Mutating a nanobody against a thioredoxin family protein

The target is a thioredoxin family protein from a Spirochaetaceae bacterium: MITRITISDEQAQHAIDEGEFGPEIISAAPCVAVVLTQSWCPQWIVMERWLRGLERDGKPAEFDLCVAEYVYDKSPISGAFRRFKEGVYRNGQIPYVRYYHDGRLISQSNYVGSRDFLAIFADATKGSPS

The starting nanobody, numbered sequentially, is the first template: QVQLVESGGGVVQAGGSLRLSCAASGSIFNIISTAWYRQAPGNVRRLVAAIDSGSGSTNYEDSVRGRFTISRDNAENTVSLQMNSLKPEDTAIYYCNVLFRGATDGEVRNSWGQGTQVTVSS

The two are predicted to dock like this:
Amino acid sequence: MITRITISDEQAQHAIDEGEFGPEIISAAPCVAVVLTQSWCPQWIVMERWLRGLERDGKPAEFDLCVAEYVYDKSPISGAFRRFKEGVYRNGQIPYVRYYHDGRLISQSNYVGSRDFLAIFADATKGSPS
Amino acid sequence: QVQLVESGGGVVQAGGSLRLSCAASGSIFNIISTAWYRQAPGNVRRLVAAIDSGSGSTNYEDSVRGRFTISRDNAENTVSLQMNSLKPEDTAIYYCNVLFRGATDGEVRNSWGQGTQVTVSS
Repeated sequence: MITRITISDEQAQHAIDEGEFGPEIISAAPCVAVVLTQSWCPQWIVMERWLRGLERDGKPAEFDLCVAEYVYDKSPISGAFRRFKEGVYRNGQIPYVRYYHDGRLISQSNYVGSRDFLAIFADATKGSPS
Repeated sequence: QVQLVESGGGVVQAGGSLRLSCAASGSIFNIISTAWYRQAPGNVRRLVAAIDSGSGSTNYEDSVRGRFTISRDNAENTVSLQMNSLKPEDTAIYYCNVLFRGATDGEVRNSWGQGTQVTVSS
């Protein structure tokens, strides 16, 4: 089942200072997607709509997923966060999505559709890494 | 599916102008938005400008606001980027991007052009 949370400016500043979001974000559930975006981005507008659909439908049914969202273009730290995202995470596109399992980064993407988004967690949720 | 062809790139002196075009073919009636991205040497690809197909709303990255204009010609199925007052910092490969809805499955997807080089000499 999906849960959506908003990353605060304070939590985003922590990522700037430490090089990564804290465990209250990246370990908020067994599967976490961190979405870094701006309000004017057409791909984000579409993504936000299908995230609402997943939420309404109680999906995914197979695992718990937290989607933590930071829409940074109107934040007082927008410039600093953009420099962090582009310089440290090395991605200038929006949305930018980071996928975590058990607090570890497992993948990253820009815009993908809902099926591809959920499929990124499929191997991690099979349970038995060797 | 939507195929994209960019054109209009080239070499221009600082202060000059170029007009980029992006011609779309295929499932063009399902396009939701069109955008231009650019990638300078050694840098990441970055969103420059976007136009919404429904509302016609435009938006721009701060460094190009007031100098670049994105526009759509529905009769020709093209989106253009008018680039005025060009600076050496605008030197990049420019990519057209569309966001479209698949006709058979209803999924929203991206399509990218091959890119067109813009070089601004001092």

Structures and shifts in binding are all computed predictions, untested by experiment.

Problem 1. Binder S33 and A50 rest on target P42, and A50 also meets target W40. What do S33T and A50V do together?

Solution. They are predicted to diminish binding. The variant cannot be placed reliably, so crowding by the branched side chains is only a guess.

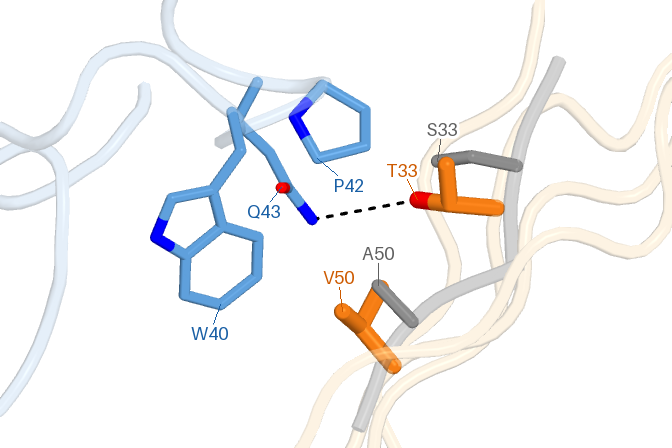
A50V and S33T near target W40, P42 and Q43, with old side chains gray, new ones orange and target residues blue. In every panel, a dashed line is a polar contact in that particular model; only those that persist from model to model count as bonds in the text.

Problem 2. In CDR3, binder V108 lies against target V46 and Y111. How does V108T fare?

Solution. It brings a large predicted loss, with no dependable bound structure. Threonine nearly matches valine in shape, so the likely cost is a hydroxyl placed against a nonpolar surface.

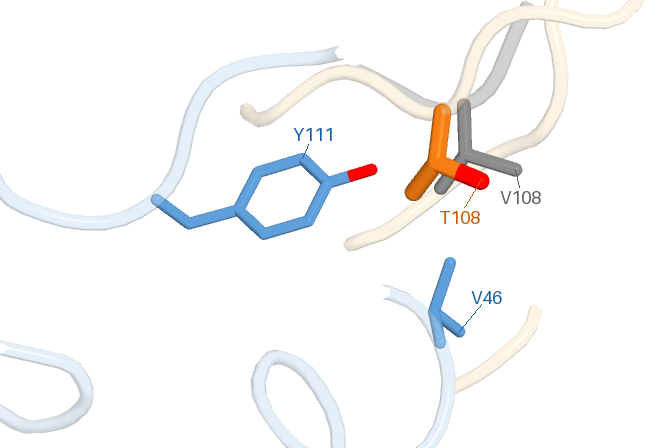
V108T overlaid on the template's pose, with target V46 and Y111.

Problem 3. Binder L99, also in CDR3, contacts target P42, Q43 and V46. What follows from L99R?

Solution. The variant is predicted to bind far worse. Its placement is uncertain, but this largely hydrophobic patch probably cannot accommodate a long, charged side chain.

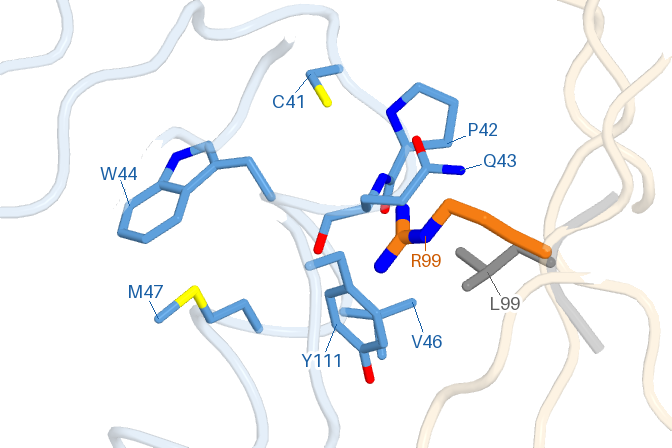
L99R overlaid on the template's pose, near target P42, Q43 and V46.

Problem 4. In CDR3, binder N97 hydrogen-bonds to target Q43, while binder R101 has no lasting contact. What do N97L and R101E do?

Solution. They give a predicted gain, and both enter the template. L97 nestles against target Q43, which now hydrogen-bonds to binder Y37. Leucine may add nonpolar contact while the glutamine keeps a polar partner, though this round cannot separate the mutations.

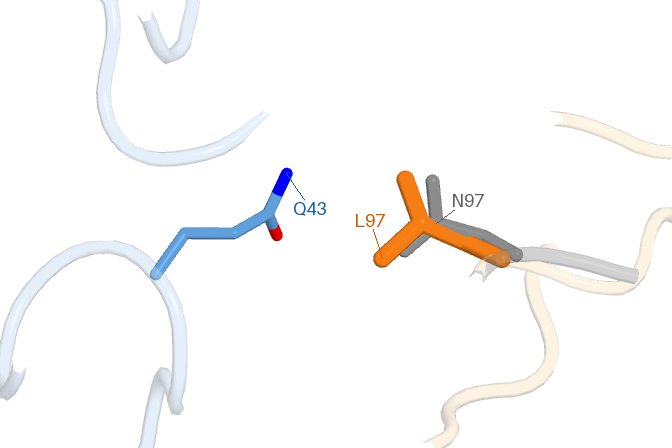
N97L beside target Q43.

Problem 5. Binder N110, in CDR3, hydrogen-bonds to target Q43. How does N110F compare?

Solution. It is predicted to boost binding greatly and joins the template. F110 lies across target Q43, V46 and Y111, and the backbone of binder R45 gains a hydrogen bond to target Q93. Burying the ring apparently outweighs losing the bonds from binder N110 and Y37 to target Q43.

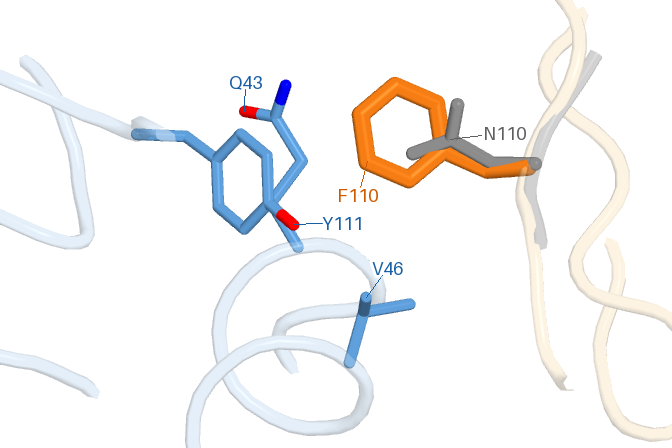
N110F with target Q43, V46 and Y111, the old binder overlaid on the new pose.

Problem 6. Binder N59, in CDR2, meets target W40, and binder L97 now sits against target P42. What comes of N59I with L97K?

Solution. The pair is predicted to be very harmful, and no reliable complex emerges. Burying lysine's charge is a plausible cause, but N59I may contribute.

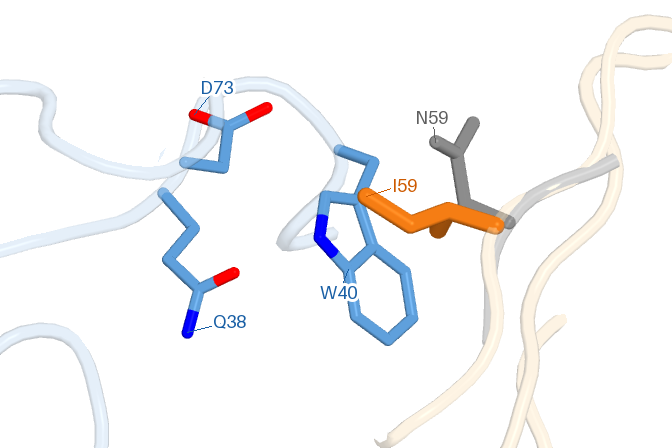
N59I overlaid on the template's pose, with target Q38, W40 and D73.

Problem 7. Binder A50 touches target W40, and binder L99 touches target P42 and I45. What about A50S with L99Q?

Solution. A large predicted loss follows, with the binding geometry unresolved. Both mutations bring polar groups to hydrophobic contacts, and either could be responsible.

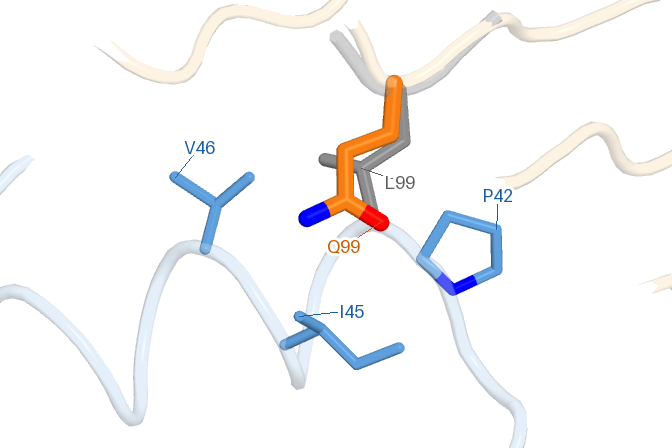
L99Q overlaid on the template's pose, with target P42, I45 and V46.

Problem 8. Binder A103, in CDR3, has no stable contact, while binder F110 covers target Q43, V46 and Y111. What do A103Q and F110N do?

Solution. They are predicted to diminish binding sharply. Q103 stays free, N110 only grazes target Q43 and Y111, and the binder shifts. Removing the ring is the likelier cause.

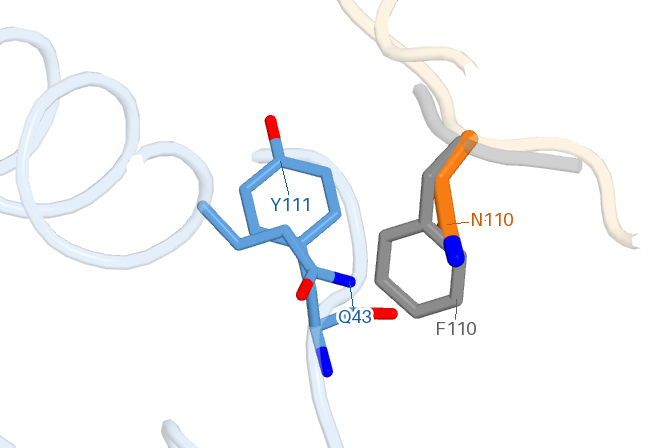
F110N with target Q43 and Y111, the old binder overlaid on the new pose.

Problem 9. Binder L99 contacts target P42 and I45, while binder T104, in the same loop, has no regular partner. How do L99V and T104S fare?

Solution. The variant is predicted to bind better and becomes the template. V99 contacts target P42 and V46, while S104 remains unengaged. The shorter hydrophobic side chain may fit this helix more neatly, although neither mutation is tried alone.

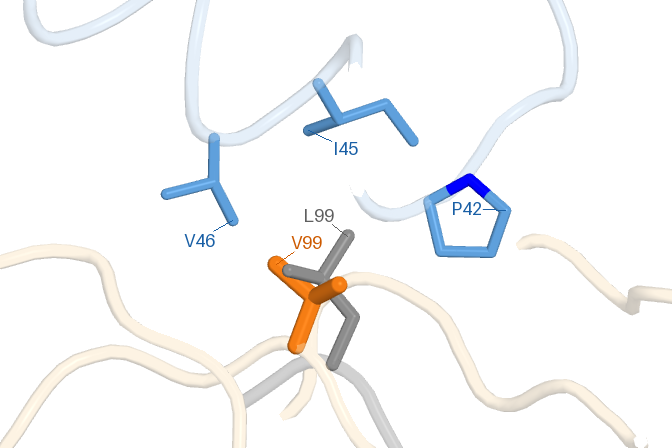
L99V among target P42, I45 and V46.

Problem 10. Binder A50 rests on target W40, and binder R109, in CDR3, brushes target V46. What results from A50L with R109L?

Solution. The predicted loss is large, and there is no trustworthy structure to explain it. Leucine may be too bulky beside target W40, but R109L cannot be excluded.

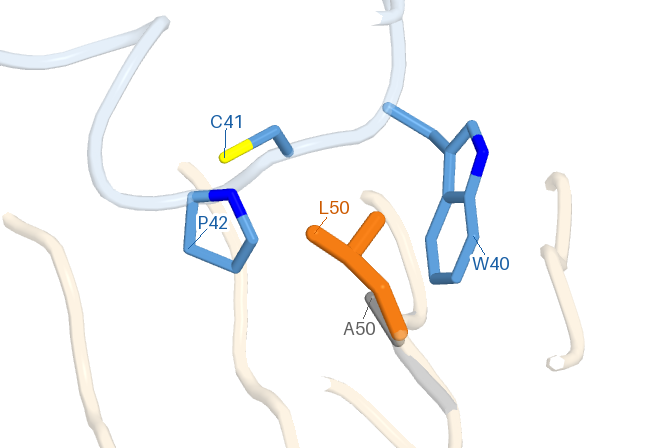
A50L overlaid on the template's pose, with target W40, C41 and P42.

Problem 11. Binder V108 now meets target V46 and R49, and binder F110 spans target Q43, V46 and Y111. What do V108S and F110N do?

Solution. Together they are predicted to be very harmful. S108 makes a backbone hydrogen bond with target Y111, while N110 bonds to target Q43 and leans on Y111. These polar contacts seem a poor substitute for covering target V46.

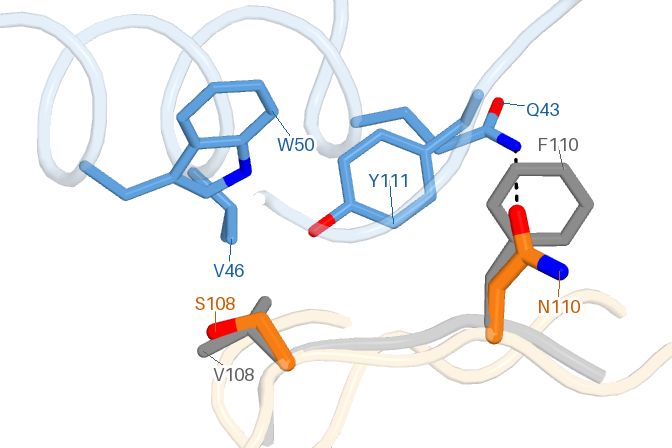
F110N and V108S near target Q43, V46 and Y111, the old binder overlaid on the new pose.

Problem 12. Binder I32, in CDR1, skims target I45 and R49, and binder N59 lies on target W40. What is the effect of I32L with N59M?

Solution. This variant is predicted to bind worse. M59 still meets target W40, and L32 keeps only a faint contact with target R49. Such small differences do not clearly explain the result.

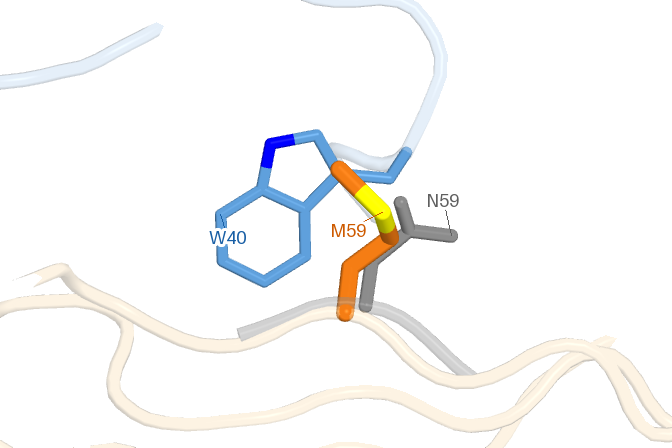
N59M beside target W40.

Problem 13. Binder F110 sits against target Q43, V46 and Y111. What does F110N do alone?

Solution. It causes a large predicted loss. N110 hydrogen-bonds to target Q43 and touches Y111 but no longer covers V46, and binder R45 loses its bond to target Q93. This mutation alone could therefore account for rounds 8 and 11.

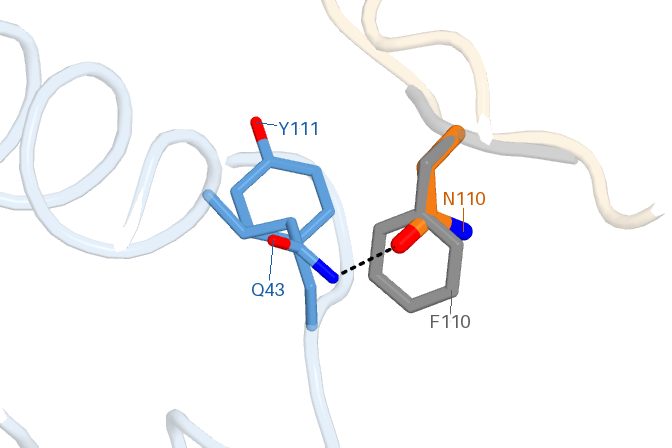
F110N with target Q43 and Y111, the old binder overlaid on the new pose.

Problem 14. Binder S33, in CDR1, lightly contacts target P42 and I45, and binder F110 covers target Q43, V46 and Y111. What if S33D accompanies F110N?

Solution. The pair is predicted to diminish binding. D33 presses against target I45, while N110 only brushes target Q43 and V46. The drop is milder than in round 13, so D33 may partly compensate.

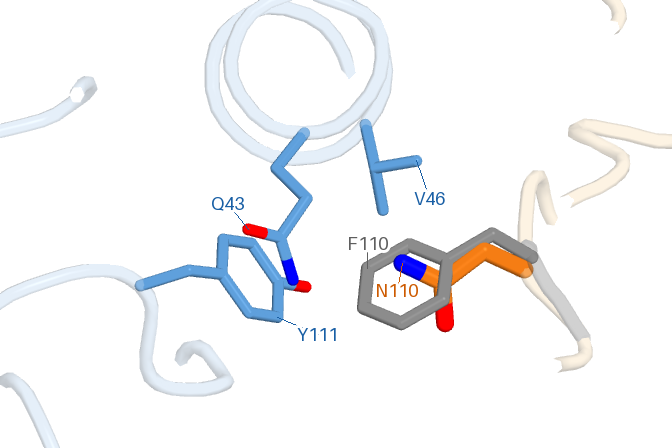
F110N beside target Q43, V46 and Y111.

Problem 15. Binder S33 grazes target P42 and I45, as binder R109 does target V46. How do S33Q and R109Q fare?

Solution. They are predicted to be harmless but no help, so the template stays. Q33 hydrogen-bonds to the backbone of target W40 and rests on P42, while Q109 still skims target V46. The new bond may merely repay the cost of shedding water.

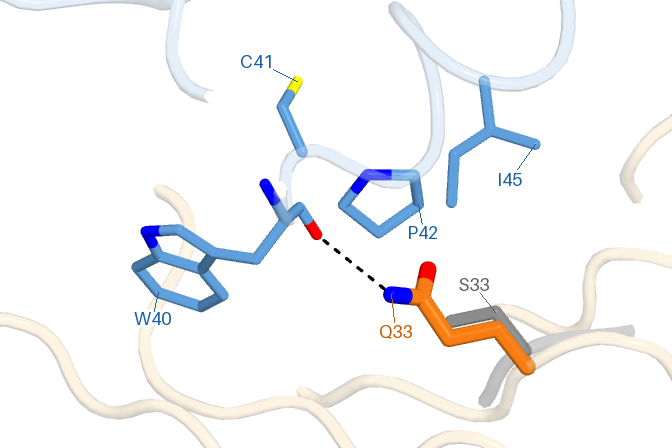
S33Q with target W40, C41, P42 and I45.

Problem 16. Binder E101 makes a glancing contact with target R49. What does E101R do?

Solution. Predicted binding is essentially unchanged, and E101 stays. R101 brings a like charge near target R49, perhaps screened by solvent. This suggests that N97L drove the predicted gain in round 4.

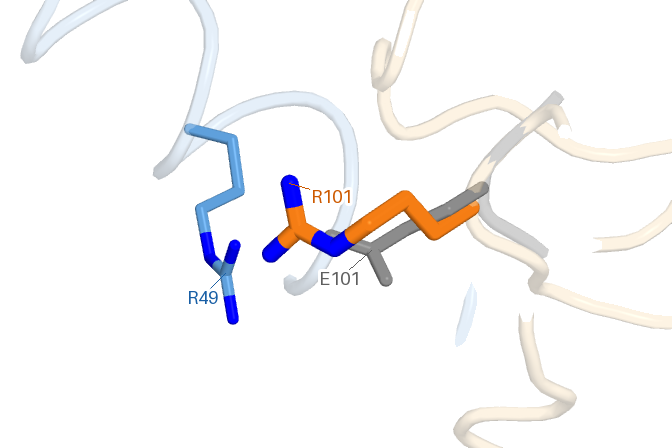
E101R near target R49.

The best design carries N97L, L99V, R101E, T104S and N110F, and is predicted to bind far better than the start: QVQLVESGGGVVQAGGSLRLSCAASGSIFNIISTAWYRQAPGNVRRLVAAIDSGSGSTNYEDSVRGRFTISRDNAENTVSLQMNSLKPEDTAIYYCLVVFEGASDGEVRFSWGQGTQVTVSS

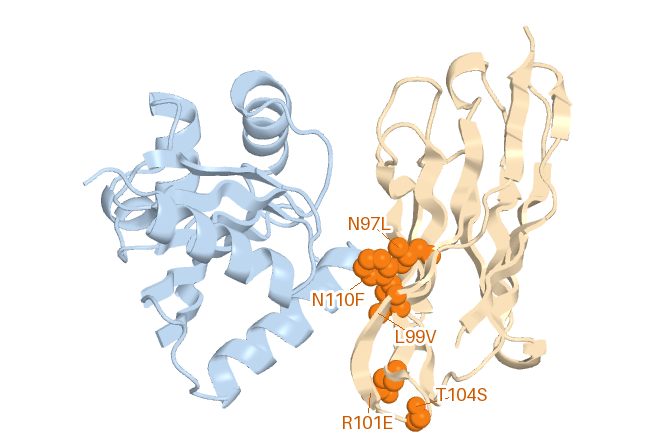
The final complex, with the target pale blue, the binder pale orange and mutated side chains as orange spheres.

The predictions favor a nonpolar CDR3 face over target P42, Q43, V46 and Y111. Binder F110 has the clearest support, alongside L97, a compact V99 and V108. Around this core, binder L47, A50 and N59 meet target W40. Framework contacts, untested by mutation, complete the modelled interface: binder R45 and R46 hydrogen-bond to target Q93 and G92, and binder E61 and D62 form salt bridges with target R82.

The predictions argue against polar or charged replacements at binder positions 99, 108 and 110, and probably 97, even where they add hydrogen bonds. Alanine looks safest at position 50, though that evidence comes only from paired mutations, while position 101 accepts either charge.